Designing a nanobody against an IS150 InsJ-like helix-turn-helix domain

A helical protein surface that mixes greasy side chains with charged ones poses a double problem: a binder has to cover the hydrophobic groups without stranding polar groups away from water or a hydrogen-bond partner. The target here presented such a surface. It was the insertion element IS150 protein InsJ-like helix-turn-helix domain-containing protein from Bacillota, and the binder was a nanobody.

Target sequence: MDIGRTTTFDERVSVVEDCIANDHNYAVMAKKHKVSYQQVYTWVKKYEKNGVEALKDHRGRTKPVEEMSELEKLRYENRMLKAEKLQQQMEIDFLKKSKR

Starting nanobody: QVQLQESGGGLVQAGGSLRLSCAASGRITSNYVIGWFRQAPGKEREFVAAVRLSDGTTYNADSVKGRFTISRDNAKNTVSLQMNSLKPEDTAVYYCAASLSLSESESFYLYWGQGTQVTVSS

Predicted starting complex, target first:
Amino acid sequence: MDIGRTTTFDERVSVVEDCIANDHNYAVMAKKHKVSYQQVYTWVKKYEKNGVEALKDHRGRTKPVEEMSELEKLRYENRMLKAEKLQQQMEIDFLKKSKR
Amino acid sequence: QVQLQESGGGLVQAGGSLRLSCAASGRITSNYVIGWFRQAPGKEREFVAAVRLSDGTTYNADSVKGRFTISRDNAKNTVSLQMNSLKPEDTAVYYCAASLSLSESESFYLYWGQGTQVTVSS
């Protein structure tokens, strides 16, 4: 159910499509697509950062969401959110310059 | 899972107008962005314009701003590119493409059409 597994490129695209359409609800998507929370989160963030090529790496190496403690999940999310904030700020600065 | 088909290309005189259409089929939803890219002979493919299907937000490349207008018709699953005041340097193969992000970078576009030729004579 909510376990990490090997996935195909097409599956990862489908999960990313669905997650974005559902307001980035990673937990719901993980349960729906029977993949780990970390897999969904990582795939969406890789796509949003680097595009389609980031999804062609098919190996899912994170442990299943059901096996993660709440502390492990929160630490993972915190690390990823901090990295994401930095990247988003750099992208915002770029877009402000290119709209001039 | 998404198929895109361009139409409306052709030969037109400088100063003229042309309207391209992109028909989307398959598993396309309102969360997609449809964009147009073009590639002139001997040049790299470049971004032209994009529209998000859910809310109609658009973004145009500076080189076509004020001349090209992208619009959507969600009922028909089509996106149009109205090209006015055409110049010889607009001559290119025009591609429509689908992405989950509003971006000028082709690396975010998951699905691509086959392209339609636009030729602007001087």

Residues are numbered sequentially along each chain, not by an antibody scheme. All structures and changes in binding were computed by a model, and none was measured.

At the start, the nanobody's CDR3 loop placed L100, F108 and L110 around target Y47, while S99 hydrogen-bonded to that tyrosine and S107 paired backbones with target V52. Binder Y32 in CDR1 and Y111 in CDR3 hydrogen-bonded to target E17, and framework Q1 to target S14.

F108Q, in CDR3, was predicted to be damaging. The phenylalanine had lain along target Y47 through G51, with a backbone hydrogen bond to Y47, whereas the glutamine variant could not be placed reliably. An amide probably could not replace the ring's broad surface, and the starting design remained the current lead.

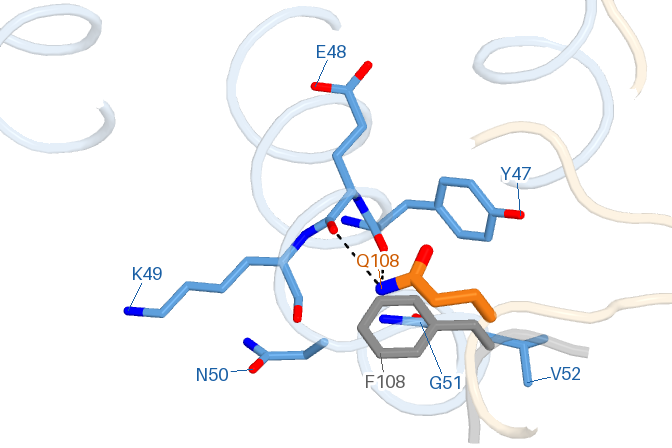
F108Q is shown beside target Y47 through V52, with the old side chain gray, the new one orange and target residues blue. The close-ups each come from a single predicted structure, whose polar contacts are dashed; only those that persist from model to model count as bonds in the text.

The CDR3 substitution S101V was predicted to be advantageous. Serine had only grazed target Y47, but valine rested against both Y47 and E48, although binder F108 lost its packing against Y47. The added nonpolar surface apparently outweighed that loss, and this variant became the current lead.

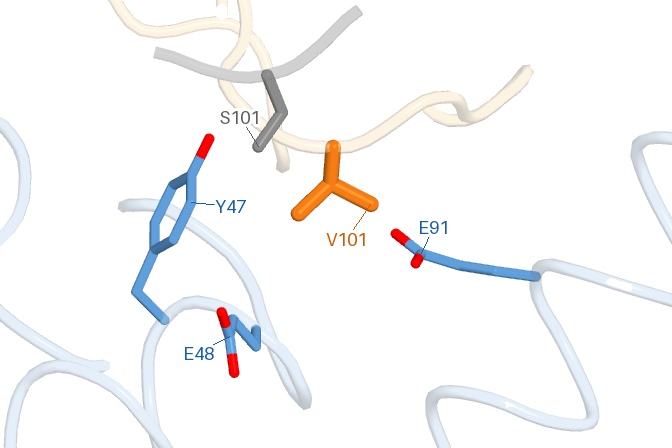
S101V is shown with target Y47, E48 and E91.

Combining L100K/E104R in CDR3 was severely damaging in the prediction. L100 had contacted target E17, I20 and Y47, while E104 had merely brushed target F94. No dependable binding geometry remained. Putting a charge in leucine's place was the likelier cause, but neither substitution was tested alone.

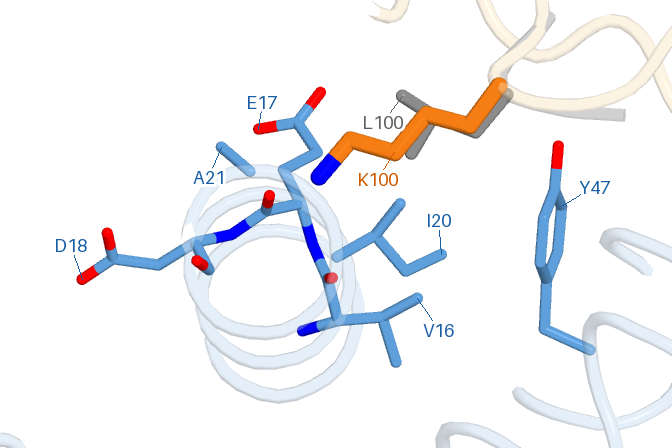
L100K is overlaid on the earlier design's pose, near target E17, I20 and Y47.

In CDR2, Y59H was predicted to be tolerated. Histidine gave up the tyrosine's contact with target F94, while binder F108 regained its packing against target Y47. Either the changes offset each other or the lost contact mattered little. The current lead kept Y59.

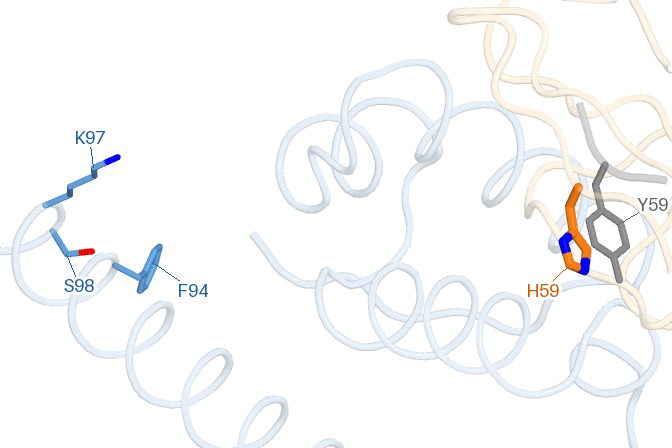
Y59H is shown with target F94, K97 and S98.

R52G, also in CDR2, was computed to be damaging. Neither residue touched the target consistently, so the contacts did not explain the result. Glycine may have made the loop too flexible.

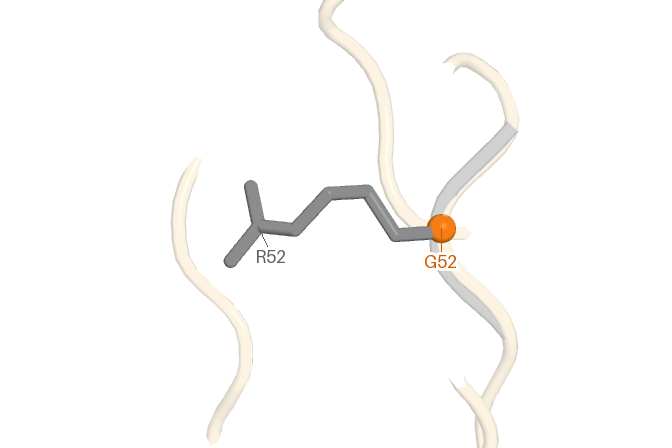
R52G is shown with the old binder laid onto the new pose and no target residue close enough to draw.

The model rated L100Y in CDR3 as severely damaging. Leucine had fitted among target E17, I20 and Y47, with a backbone hydrogen bond to Y47, and with tyrosine no convincing complex emerged. The rigid, hydroxyl-tipped ring was perhaps too bulky for that space.

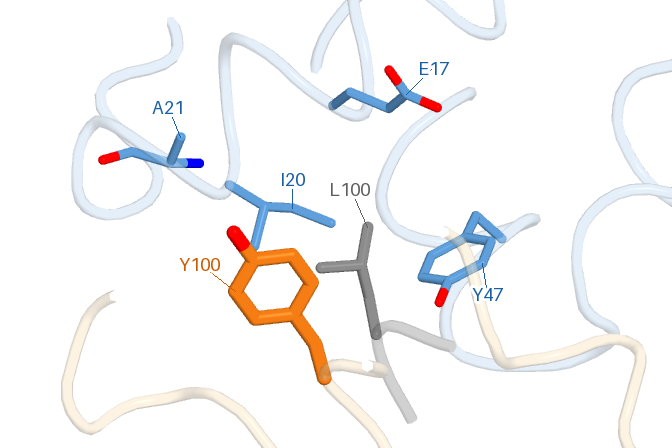
L100Y is shown with target E17, I20, A21 and Y47.

Y111N, at the end of CDR3, was predicted to be damaging. Tyrosine had both lain against target E17 and hydrogen-bonded to it, but the shorter asparagine scarcely reached it. The nanobody shifted, adding a hydrogen bond from its N31 to the target A21 backbone and contacts from F108 and L110 to target Y47 and E17, respectively. These apparently did not compensate.

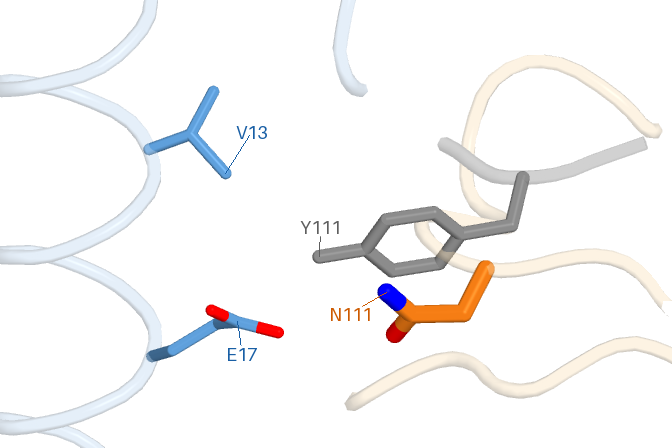
Y111N is shown with target V13 and E17.

For S103F in CDR3, the predicted effect was severely damaging. Serine had made only glancing contact with target F94, yet phenylalanine left the nanobody's placement uncertain. So faint a contact did not explain the loss, though a large ring might have crowded the interface or reshaped the loop.

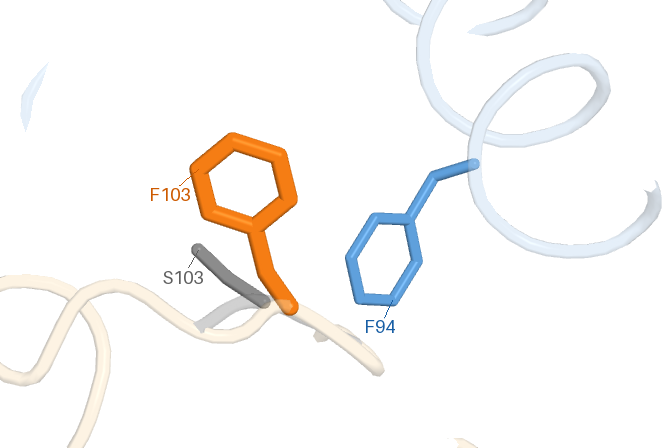
S103F is overlaid on the earlier design's pose beside target F94.

Y59Q in CDR2 was modelled as tolerated and was not retained. Contact with target F94 disappeared, the nanobody shifted, and its F108 again met target Y47. Together with the histidine result, this suggested that the tyrosine was dispensable.

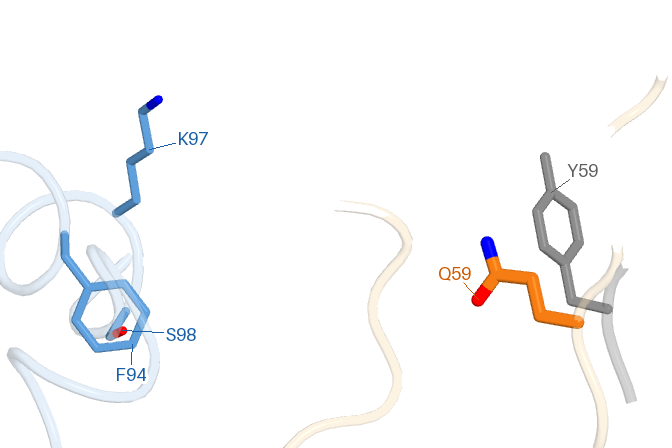
Y59Q is shown with target F94, K97 and S98.

S107F in CDR3 was predicted to be highly damaging. Serine had shared a backbone-to-backbone hydrogen bond with target V52, and the variant had no reliable bound arrangement. Phenylalanine offers the same backbone groups, so its ring may have obstructed their approach.

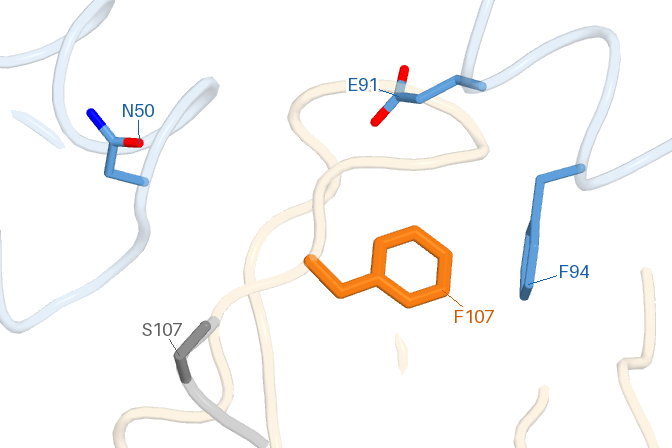
S107F is overlaid on the earlier design's pose with target N50, E91 and F94.

The prediction for L102V in CDR3 was that it would be tolerated. The shorter valine lost leucine's contact with target F94, again suggesting that this target residue contributed little. The current lead was unchanged.

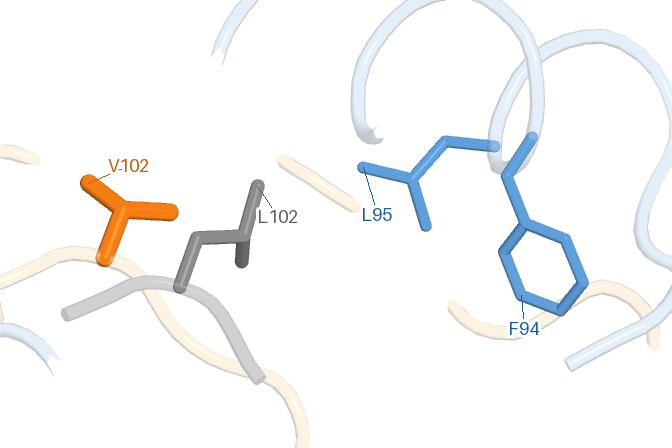
L102V is shown with target F94 and L95.

The CDR3 pair S107K/L110I was predicted to be advantageous. Lysine preserved the backbone bond to target V52 and added contact with N50, plausibly through its long, flexible chain. Isoleucine met target V13, Y47 and V52, as leucine had. Binder F108 also recovered its packing against target Y47, while V101 lost its own. Neither substitution could be credited separately, and both joined S101V in the current lead.

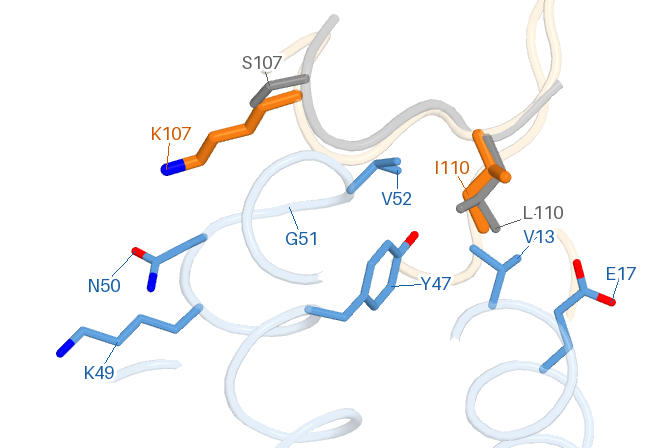
S107K/L110I is shown with target V13, Y47, N50 and V52.

Y59R/L100Y, spanning CDR2 and CDR3, was computed to be severely damaging. In the current lead, Y59 had touched target F94 and K97, and L100 target V16, E17 and Y47. The variant could not be positioned with confidence. L100Y had done similar harm alone and probably sufficed here, leaving arginine's effect unknown.

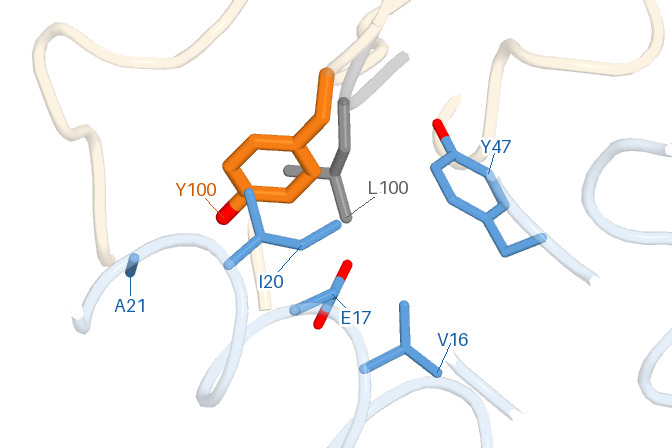
L100Y is shown with target V16, E17, I20 and Y47.

I110P in CDR3 was predicted to be severely damaging. Isoleucine had covered target V13, Y47 and V52, and proline yielded no trustworthy complex. Its ring reaches less far and restricts the backbone, either of which could have disturbed this hydrophobic fit.

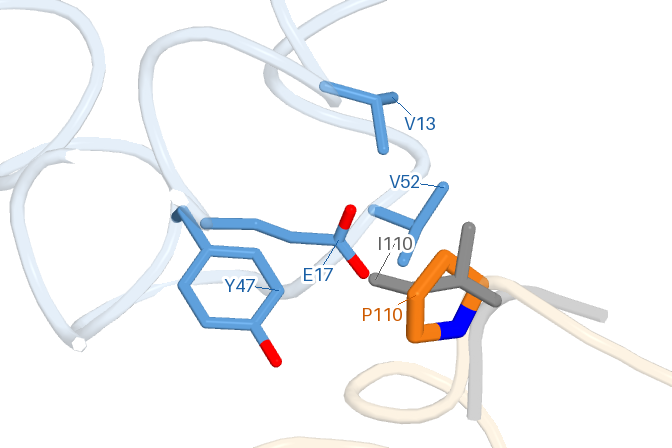
I110P is shown with target V13, E17, Y47 and V52.

With F108R in CDR3, the modelled effect was highly damaging. Phenylalanine had rested against target Y47, E48 and G51, and arginine left the binding mode unresolved despite the nearby glutamate. As with glutamine, a polar side chain seemed a poor substitute for the aromatic face.

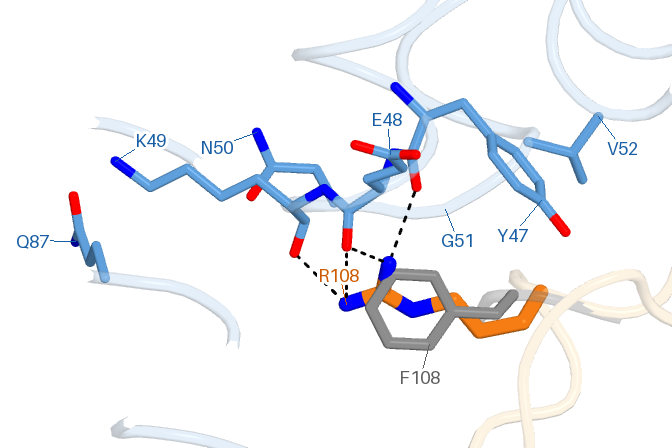
F108R is shown with target Y47 through V52 and Q87.

Y109V in CDR3 was predicted to be tolerated. Both residues only skimmed target V52, suggesting a peripheral position. The nanobody shifted at no evident cost, losing the S99 hydrogen bond to target Y47 and the I110 contact with target V52. The substitution was not carried forward.

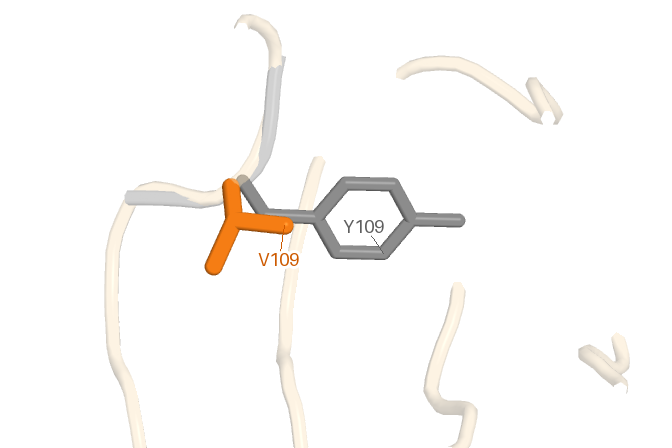
Y109V is shown with no target residue close enough to draw.

The model found I110F in CDR3 severely damaging. Phenylalanine kept the contacts with target V13, Y47 and V52 and added E17. Binder N31 gained a hydrogen bond to the target A21 backbone, while L100 lost touch with target V16. These contacts did not account for so large a penalty, although an oversized ring might have strained the fit.

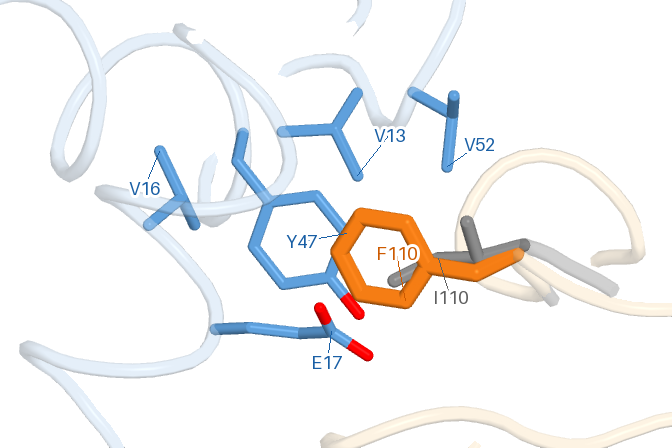
I110F is shown with target V13, V16, E17, Y47 and V52.

L100M in CDR3 was predicted to be advantageous. Methionine retained the contacts with target E17 and Y47 and the backbone hydrogen bond to Y47, while exchanging V16 for I20. Binder V101 returned to target Y47, and I110 reached target E17. A flexible, unbranched hydrophobic chain may have settled in better than leucine or tyrosine could, and L100M entered the current lead.

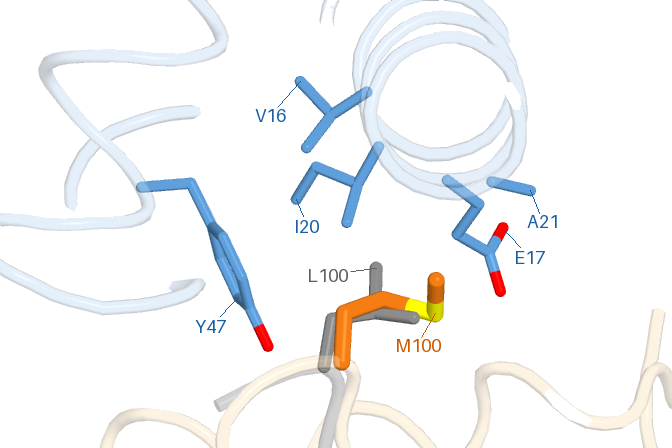
L100M is shown with target V16, E17, I20 and Y47.

Y32N/Y111V, in CDR1 and CDR3, was computed to be severely damaging. Each tyrosine had leaned against target E17 and hydrogen-bonded to it, and without them no credible complex was obtained. This agreed with Y111N in suggesting that the glutamate needed its partners, though the share of each substitution remained unknown.

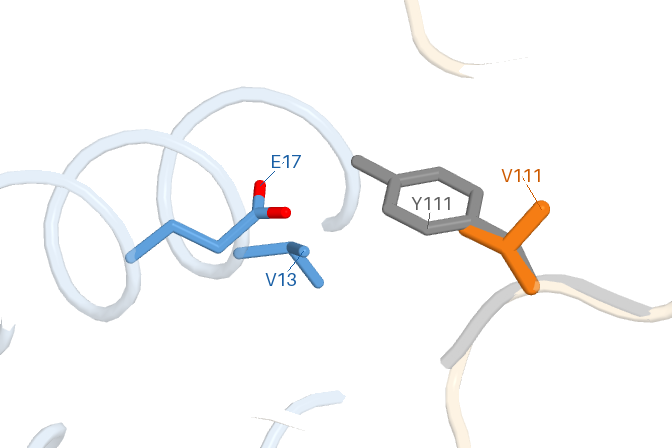
Y111V is overlaid on the earlier design's pose with target V13 and E17.

The best design overall carried L100M/S101V/S107K/L110I. It was predicted to bind far better than the starting nanobody, with moderate confidence in its modelled interface.

Final nanobody: QVQLQESGGGLVQAGGSLRLSCAASGRITSNYVIGWFRQAPGKEREFVAAVRLSDGTTYNADSVKGRFTISRDNAKNTVSLQMNSLKPEDTAVYYCAASMVLSESEKFYIYWGQGTQVTVSS

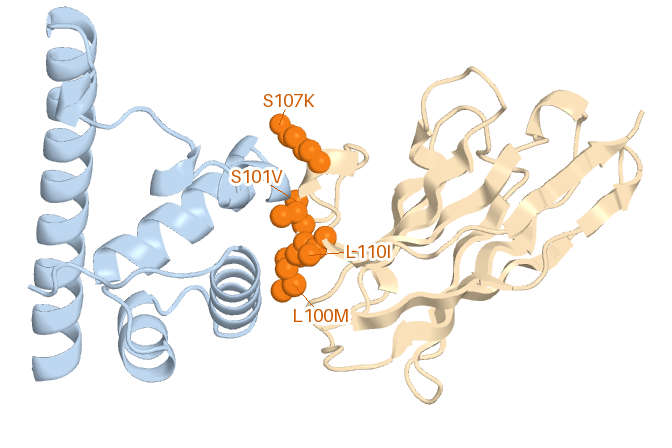
The final complex is shown with the target pale blue, the binder pale orange and the side chains that differ from the start as orange spheres.

The predictions favored a binder that surrounded target Y47 with well-fitted nonpolar side chains and supplied hydrogen bonds to target E17. On the nanobody, that meant flexible methionine at 100, compact valine at 101, aromatic phenylalanine at 108 and a branched aliphatic residue at 110, with tyrosines at 32 and 111 facing the glutamate. Position 107 paired backbones with target V52, and lysine there was favored in combination with I110. Contacts from binder positions 59 and 102 to target F94 appeared individually expendable. The predictions argued against the aromatic replacements tried at 100, 103, 107 and 110, polar residues at 108, proline at 110, glycine at 52 and shortening the side chain at 111.